# Recognition of UPF0310 protein UAY_01321 by a nanobody

The target is UPF0310 protein UAY_01321, from Bacilli.

Target sequence: MNYWIGVASKDHVELGVTGGFSQLCHGKSAPLNKMKKGDWLIYYAPKQRLKSKEPCQKFIALGQVLPGDTYSVEMAPGFVPFRKNIDFLKNIKPVPLQAVSDFPLWQEYRSRLRFGHFQIPKELFDFITSGMKEA

Starting nanobody, numbered sequentially along the chain: QVQLVETGGGSVQAGDSLTLSCAASERLSDSFIVGWYRQVPGKEREPVAALFLLSDETNYADSVEGRFTISRDNAKNTMYLRMSSLKPEDTAVYYCAAKRLTSRSGEYDYWGQGTQVTVSS

Co-folded model of the target and the binder:
Amino acid sequence: MNYWIGVASKDHVELGVTGGFSQLCHGKSAPLNKMKKGDWLIYYAPKQRLKSKEPCQKFIALGQVLPGDTYSVEMAPGFVPFRKNIDFLKNIKPVPLQAVSDFPLWQEYRSRLRFGHFQIPKELFDFITSGMKEA
Amino acid sequence: QVQLVETGGGSVQAGDSLTLSCAASERLSDSFIVGWYRQVPGKEREPVAALFLLSDETNYADSVEGRFTISRDNAKNTMYLRMSSLKPEDTAVYYCAAKRLTSRSGEYDYWGQGTQVTVSS
Repeated sequence: MNYWIGVASKDHVELGVTGGFSQLCHGKSAPLNKMKKGDWLIYYAPKQRLKSKEPCQKFIALGQVLPGDTYSVEMAPGFVPFRKNIDFLKNIKPVPLQAVSDFPLWQEYRSRLRFGHFQIPKELFDFITSGMKEA
Repeated sequence: QVQLVETGGGSVQAGDSLTLSCAASERLSDSFIVGWYRQVPGKEREPVAALFLLSDETNYADSVEGRFTISRDNAKNTMYLRMSSLKPEDTAVYYCAAKRLTSRSGEYDYWGQGTQVTVSS
């Protein structure tokens, strides 16, 4: 069982949550193929909208990878993004980056946000998600 | 339920320009892709252009790239297809269409009635 962070604008994350899927790294298949059923995905949103610079800087979604292979959908001529189905948890609380920024293990992984998708250890996953699961 | 209505079709000469409009019955959120398709009688509809409302990114069929431009006016809930350097091969019924980014099939959910464009040589 592996634990992952994906990076996308808040509005893009919300579309995936509504649709029950993850689409990563401009629709590439490779990051999705690394995730196996039962793995966990946390979404981090650096900004509110894809088209703006308005900051979000929060971990805003949490879900578990569902059974099934990575699949594609033709959305427009020449654009066929890949998706993987995710069971997103309801009623989670966003966790601001500043709540995580001083955690020693986060310091080791923070630079990887620029890659858009990366694996994290369970200890870091549990730290971030403890704040997301408190109703 | 979204309703789409095309206007602006007509007959023109090869080399002319023409702009099609597609009015939506309600404001389309950024979760939509809007597009233009065209159909010659007896053939399947073919894609012409698409606009992603989330990103403002555009895509065009190879046969029209460089000649056609898709755009929108948010205040009027209207999408446009500006067609320049028209050719007789562009003669077709033009349809506007809309679908959600969450679509799993890739098929468009809403279609207009179509507007005829005829290009004479």

All structures and outcomes here come from computation, and none is a measurement.

## 1. S55→E and N59→E

In the binder's CDR2, S55 grazes target L50 and K51, while N59 rests against target A76 and hydrogen-bonds to the backbone of P77. Together, the mutations presumably make the binder far inferior to the starting design. No reliable pose emerges. Glutamate lacks asparagine's hydrogen-bond donor, but either mutation could be responsible.

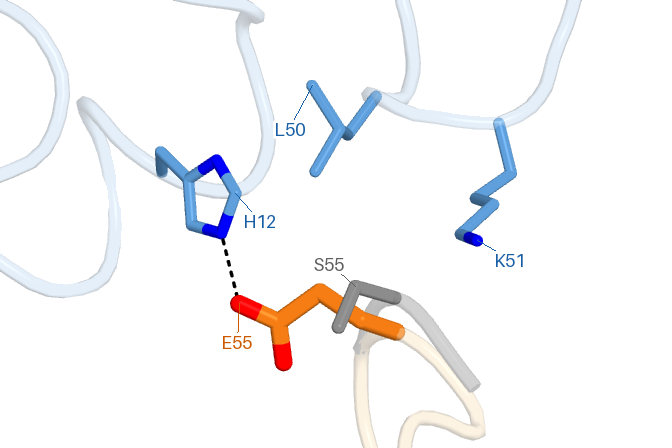
S55→E near target H12, L50 and K51, with the old side chain gray, the new one orange and target residues blue. In every panel, a dashed line is a polar contact in that particular model; the text goes by what most predictions agree on, which may be fewer bonds.

## 2. R104→S

R104, in the binder's CDR3, hydrogen-bonds to target Y71, N85 and the backbone of G19. The mutation is expected to weaken binding. The variant has no dependable placement, probably because serine cannot reproduce arginine's long reach and spread of donors.

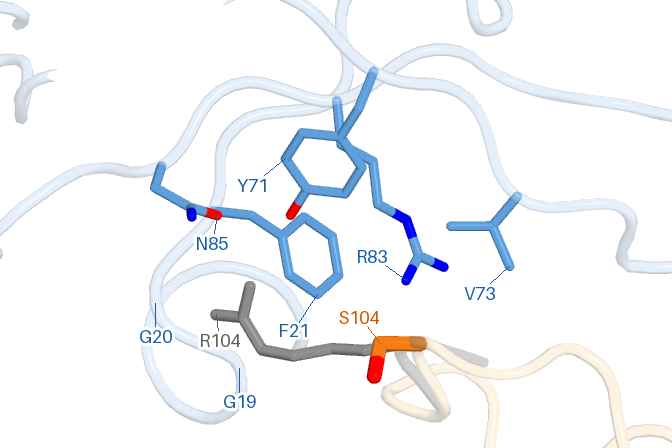
R104→S beside target G19, Y71 and N85.

## 3. T102→W

The binder's T102, also in CDR3, sits against target G19. The mutation is a large predicted loss for binding. No trustworthy complex results. Glycine lets a partner approach the backbone closely, so there may be little room for an indole ring.

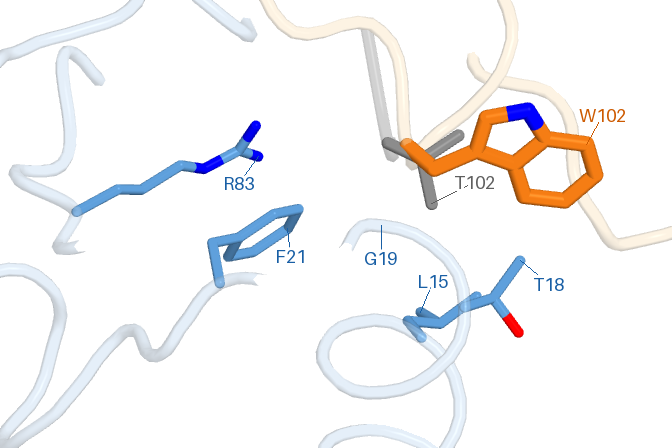
T102→W near target T18, G19 and F21.

## 4. S55→V

Here the binder's S55, which only brushes target L50 and K51, changes alone. In this variant, interaction with the target is predicted to be disfavoured. The pose is uncertain, and serine's faint contacts do not explain the loss. The starting design remains the current lead.

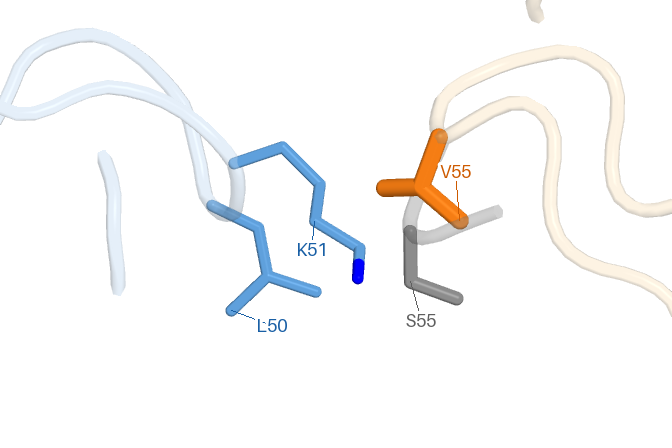
S55→V beside target L50 and K51.

## 5. A50→Y and K99→M

The binder's A50, in CDR2, skims target A76 and P77. Its K99, in CDR3, lies against target M75 and hydrogen-bonds to the backbone of E74 and M75. The prediction is that the pair strengthens binding, and it becomes the current lead.

Y50 now presses against target A76 and P77, and M99 keeps the M75 contact without the hydrogen bonds. Binder F52 loses target M75, and binder N59 loses A76 and its bond to P77. Nonpolar contact may suit this largely hydrophobic loop, though the credit cannot be divided.

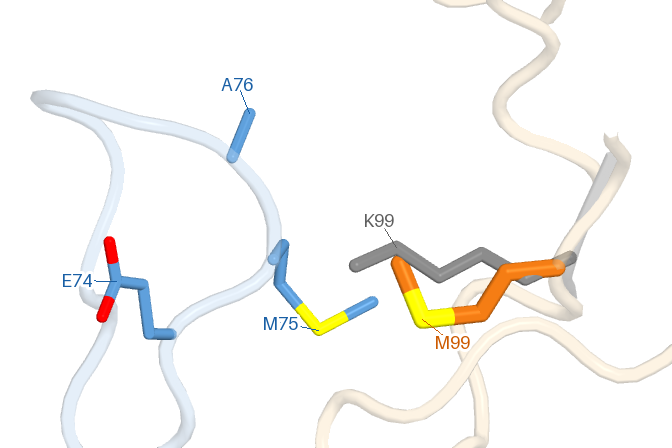
K99→M beside target E74, M75 and A76.

## 6. S31→G, Y50→A and F52→I

The binder's S31, in CDR1, grazes target L15. Its Y50 covers target A76 and P77, and its F52 meets F79. With these mutations, the modelled complex forms more readily. This variant, which retains M99, becomes the current lead.

G31 stays marginal, A50 just reaches target A76, and I52 keeps F79. Elsewhere in the binder, D30 gains a salt bridge to target R49, I33 reaches F79, and N59 recovers its bond to the P77 backbone. Smaller side chains may let the loops settle better, but no mutation is isolated.

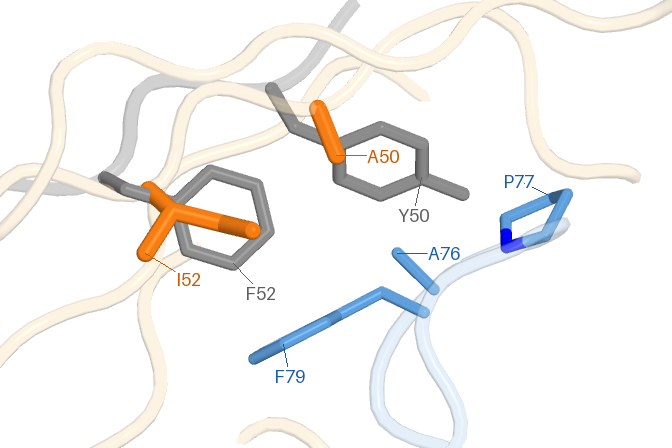
Y50→A and F52→I near target A76, P77 and F79.

## 7. D30→Y, S55→G and G106→W

The binder's D30, in CDR1, forms salt bridges with target R49 and K51 while lying near the like-charged D11. Binder S55 brushes target L50 and K51, and G106, in CDR3, brushes V73 and E74. The combination presumably leaves the binder far inferior to the current lead. It finds no convincing pose. Lost charge pairing, a looser CDR2 or added bulk could each contribute.

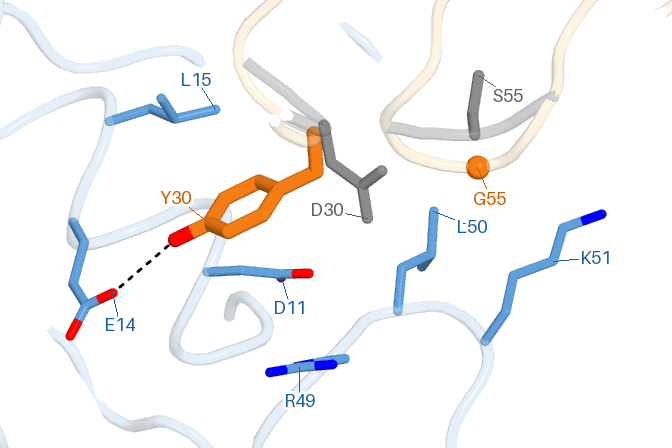
D30→Y and S55→G near target D11, R49, L50 and K51.

## 8. I52→F and L53→W

In the binder's CDR2, I52 contacts target F79, and the backbone of L53 hydrogen-bonds to target K51. The pair is expected to weaken binding greatly. The placement becomes unreliable. Since earlier leads accommodate F52, crowding by tryptophan is plausible but unproven.

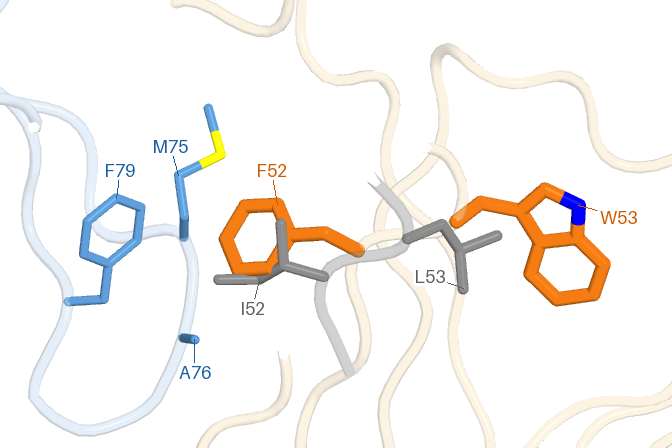
I52→F and L53→W, with target M75, A76 and F79.

## 9. D30→L, L54→N and S55→L

The binder's D30 pairs with target R49 and K51. In CDR2, L54 nestles among target D11, H12, L15 and L50, with S55 at the margin. These mutations are a large computed loss for binding.

L30 makes no lasting contact, N54 hydrogen-bonds to target H12, and L55 meets target L50 and F79. Binder L53 and D56 both let go of target K51. The new contacts apparently cannot replace the leucine's fit and the bonds to that lysine.

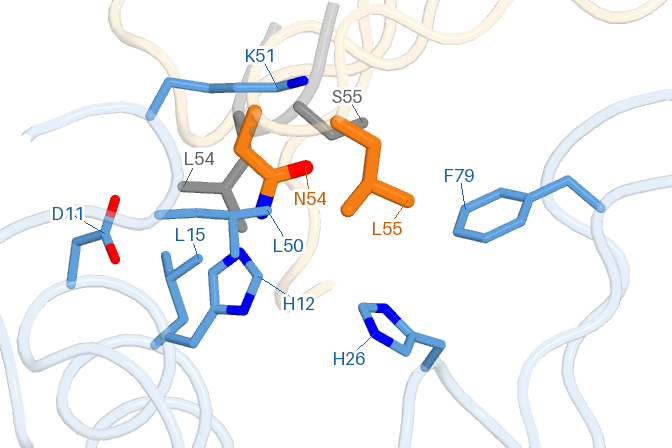
L54→N and S55→L near target H12, L50, K51 and F79.

## 10. D30→W

The binder's D30, between the favourable charges of target R49 and K51 and the unfavourable one of D11, now changes alone. With this mutation, interaction with the target is predicted to be disfavoured. W30 lies against target D11 and L15, while binder L54 loses L15. The salt bridges seem worth more than relief from repulsion, and the ring may also displace a useful neighbour.

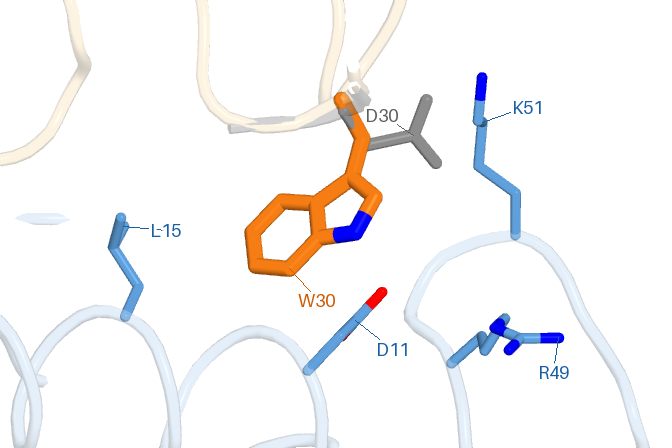
D30→W near target D11, L15, R49 and K51.

## 11. L101→F

In the current lead's CDR3, L101 touches target M75 and F79, and its backbone hydrogen-bonds to R83. The mutation is predicted to strengthen binding, and the variant becomes the current lead. F101 keeps target F79 and the R83 bond, trading M75 for L15, F21 and Q23. The broad ring probably fills this partly aromatic hollow better than leucine does.

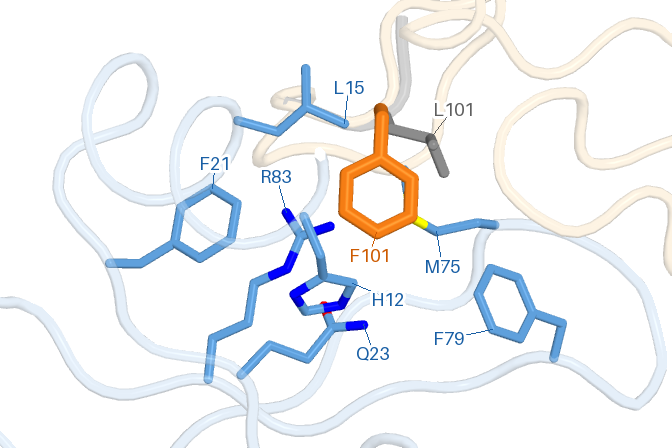
L101→F among target L15, F21, Q23, M75, F79 and R83.

## 12. L53→F, L54→I and F101→L

The binder's L53 bonds through its backbone to target K51, L54 contacts target D11, H12, L15 and L50, and F101 occupies the hollow by target F21. After these mutations, the modelled complex forms less readily.

F53 preserves the backbone bond, but I54 misses target L50. L101 regains target M75 while losing F21 and Q23. Undoing the preceding gain probably accounts for part of the decline, and isoleucine's different branching may add to it.

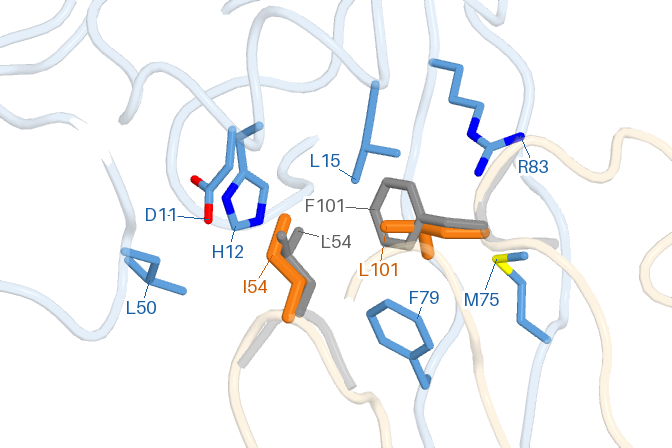
F101→L and L54→I near target H12, L15, L50, M75 and F79.

## 13. D56→N, F101→S and S103→P

The binder's D56, in CDR2, lies against target K51 and forms a salt bridge with it. F101 fills its hollow, and both it and binder S103 make backbone hydrogen bonds to target R83. The mutations presumably make the binder far inferior to the current lead. No credible pose is found. Removing a charge and a ring, while proline constrains the backbone, could harm both loops.

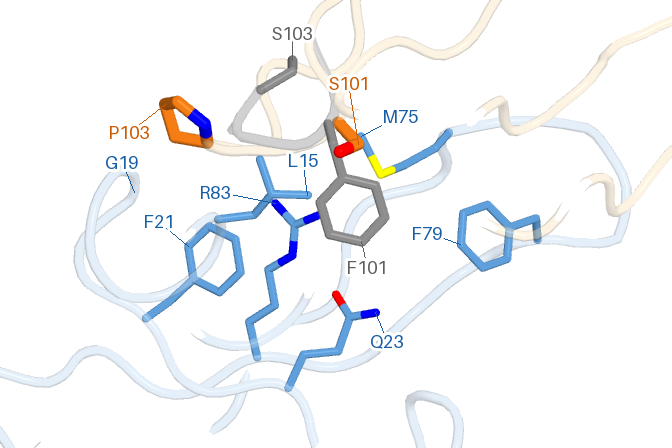
F101→S and S103→P near target F21, F79 and R83, with the variant overlaid on the earlier design's pose.

## 14. S55→I, D56→N and S103→Y

The binder's S55 skims target L50 and K51, D56 pairs with K51, and the S103 backbone bonds to target R83. The combination is expected to weaken binding sharply.

I55 meets target D11, but neither N56 nor Y103 holds a contact. Binder D30 loses its bridge to target K51, binder R72 leaves that lysine's vicinity, and binder L54 loses target L50. The pattern suggests a shifted binder, with no single mutation to blame.

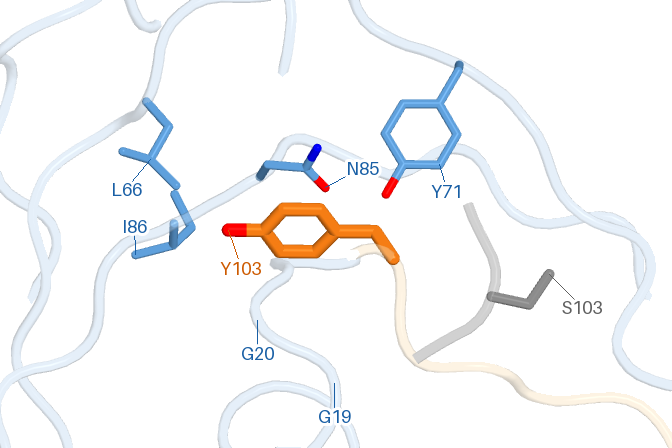
S103→Y near target G19, Y71 and N85, with the old binder overlaid on the new pose.

## 15. E57→R

The binder's E57, in CDR2, has no persistent contact with the target. The mutation is predicted to be roughly binding-neutral. R57 has none either, which probably explains why reversing the charge matters so little. The current lead keeps E57.

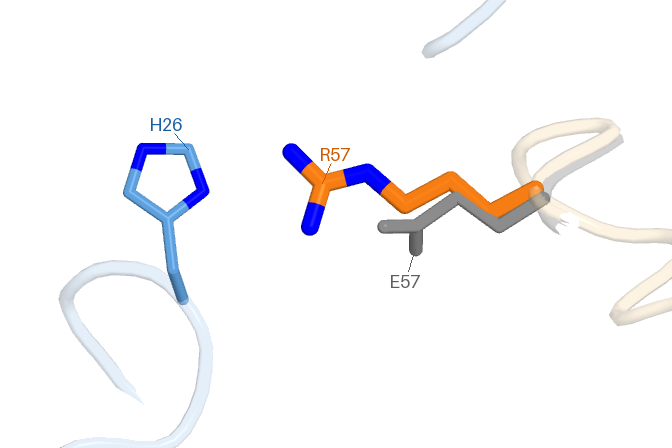
E57→R, shown with target H26.

## 16. R104→W

The binder's R104 still links target Y71, N85 and the G19 backbone. In this variant, interaction with the target is predicted to be strongly disfavoured. W104 merely grazes target V73. With both small serine and large tryptophan faring worse, the site appears to need arginine's hydrogen-bonding geometry more than bulk.

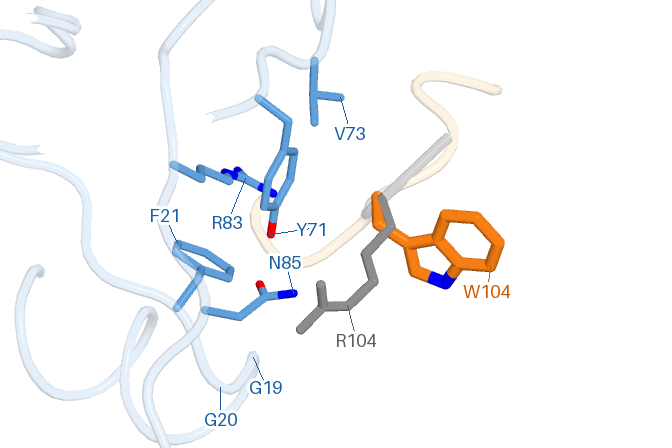
R104→W near target G19, Y71, V73 and N85.

## 17. L54→E, S55→D and R104→T

The binder's L54 sits among target D11, H12, L15 and L50, S55 brushes L50 and K51, and R104 bonds to target G19, Y71 and N85. The prediction is that these mutations weaken binding severely.

E54 keeps target H12 and L15 but brings like charge near D11. D55 meets target L50 and bonds through its backbone to K51, while T104 only skims V73. Binder N59 gains target A76, but binder D30 and L53 lose their bonds to K51, and I33 loses F79. Repulsion and the missing arginine probably both contribute.

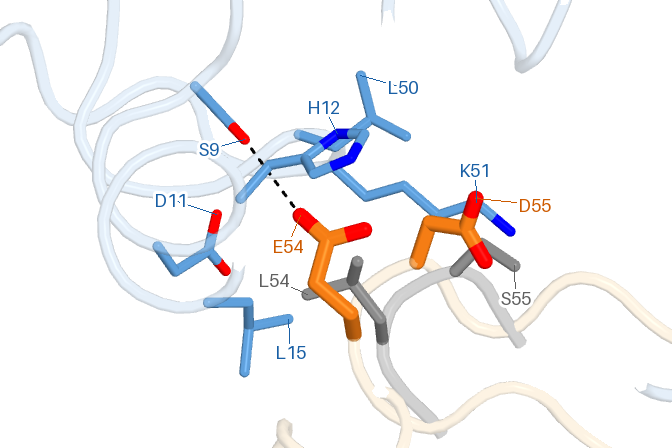
L54→E and S55→D near target D11, H12, L15, L50 and K51.

## 18. F101→S, R104→Y and Y108→I

In the binder's CDR3, F101 contacts target L15, F21, Q23 and F79, R104 bonds to G19, Y71 and N85, and Y108 grazes M75. With these mutations, the modelled complex forms far less readily. No secure pose remains, plausibly because the loop loses its aromatic and polar anchors together.

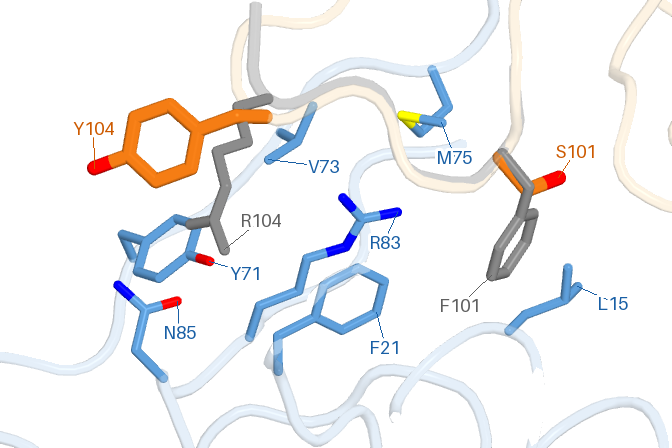
F101→S and R104→Y near target L15, F21, Y71, R83 and N85.

## What the target wants from a binder

The best design is variant 11, carrying S31→G, F52→I, K99→M and L101→F. It is predicted to bind far better than the starting nanobody, with moderate confidence in the modelled interface.

Its sequence is: QVQLVETGGGSVQAGDSLTLSCAASERLSDGFIVGWYRQVPGKEREPVAALILLSDETNYADSVEGRFTISRDNAKNTMYLRMSSLKPEDTAVYYCAAMRFTSRSGEYDYWGQGTQVTVSS

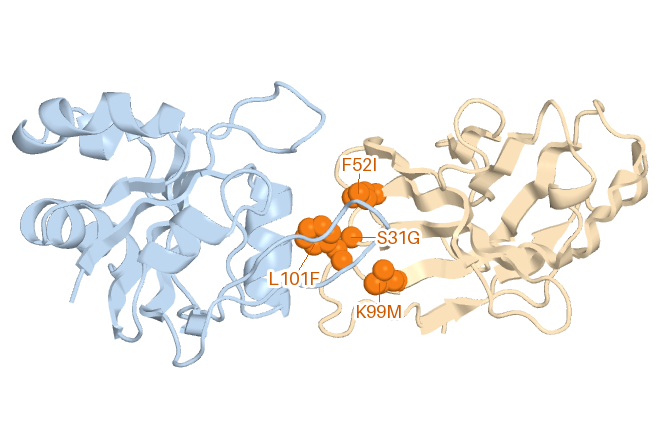
The whole final complex, with the target pale blue, the binder pale orange and side chains that differ from the start as orange spheres.

The predictions favor a CDR3 that combines aromatic fit with directed hydrogen bonds. Binder position 101 prefers phenylalanine against target L15, F21, Q23 and F79, and position 104 prefers arginine reaching G19, Y71 and N85. Between them, compact T102 lies against target G19 and F21, while the backbones of F101 and S103 engage R83.

Around target M75 and F79, the favored design offers nonpolar I33, I52 and M99, although their separate contributions are untested. Binder N59 bonds to the backbone of target P77. On the other flank, it places leucine at 54 against target D11, H12, L15 and L50, with acidic D30 and D56 and the backbone of L53 holding K51.

The predictions argue against tryptophan at binder positions 30, 102 and 104, and against combinations that remove the charges paired with target K51 or put an acid at 54, beside target D11. They also favor keeping S55: despite its faint contacts, every variant that replaces it fares worse.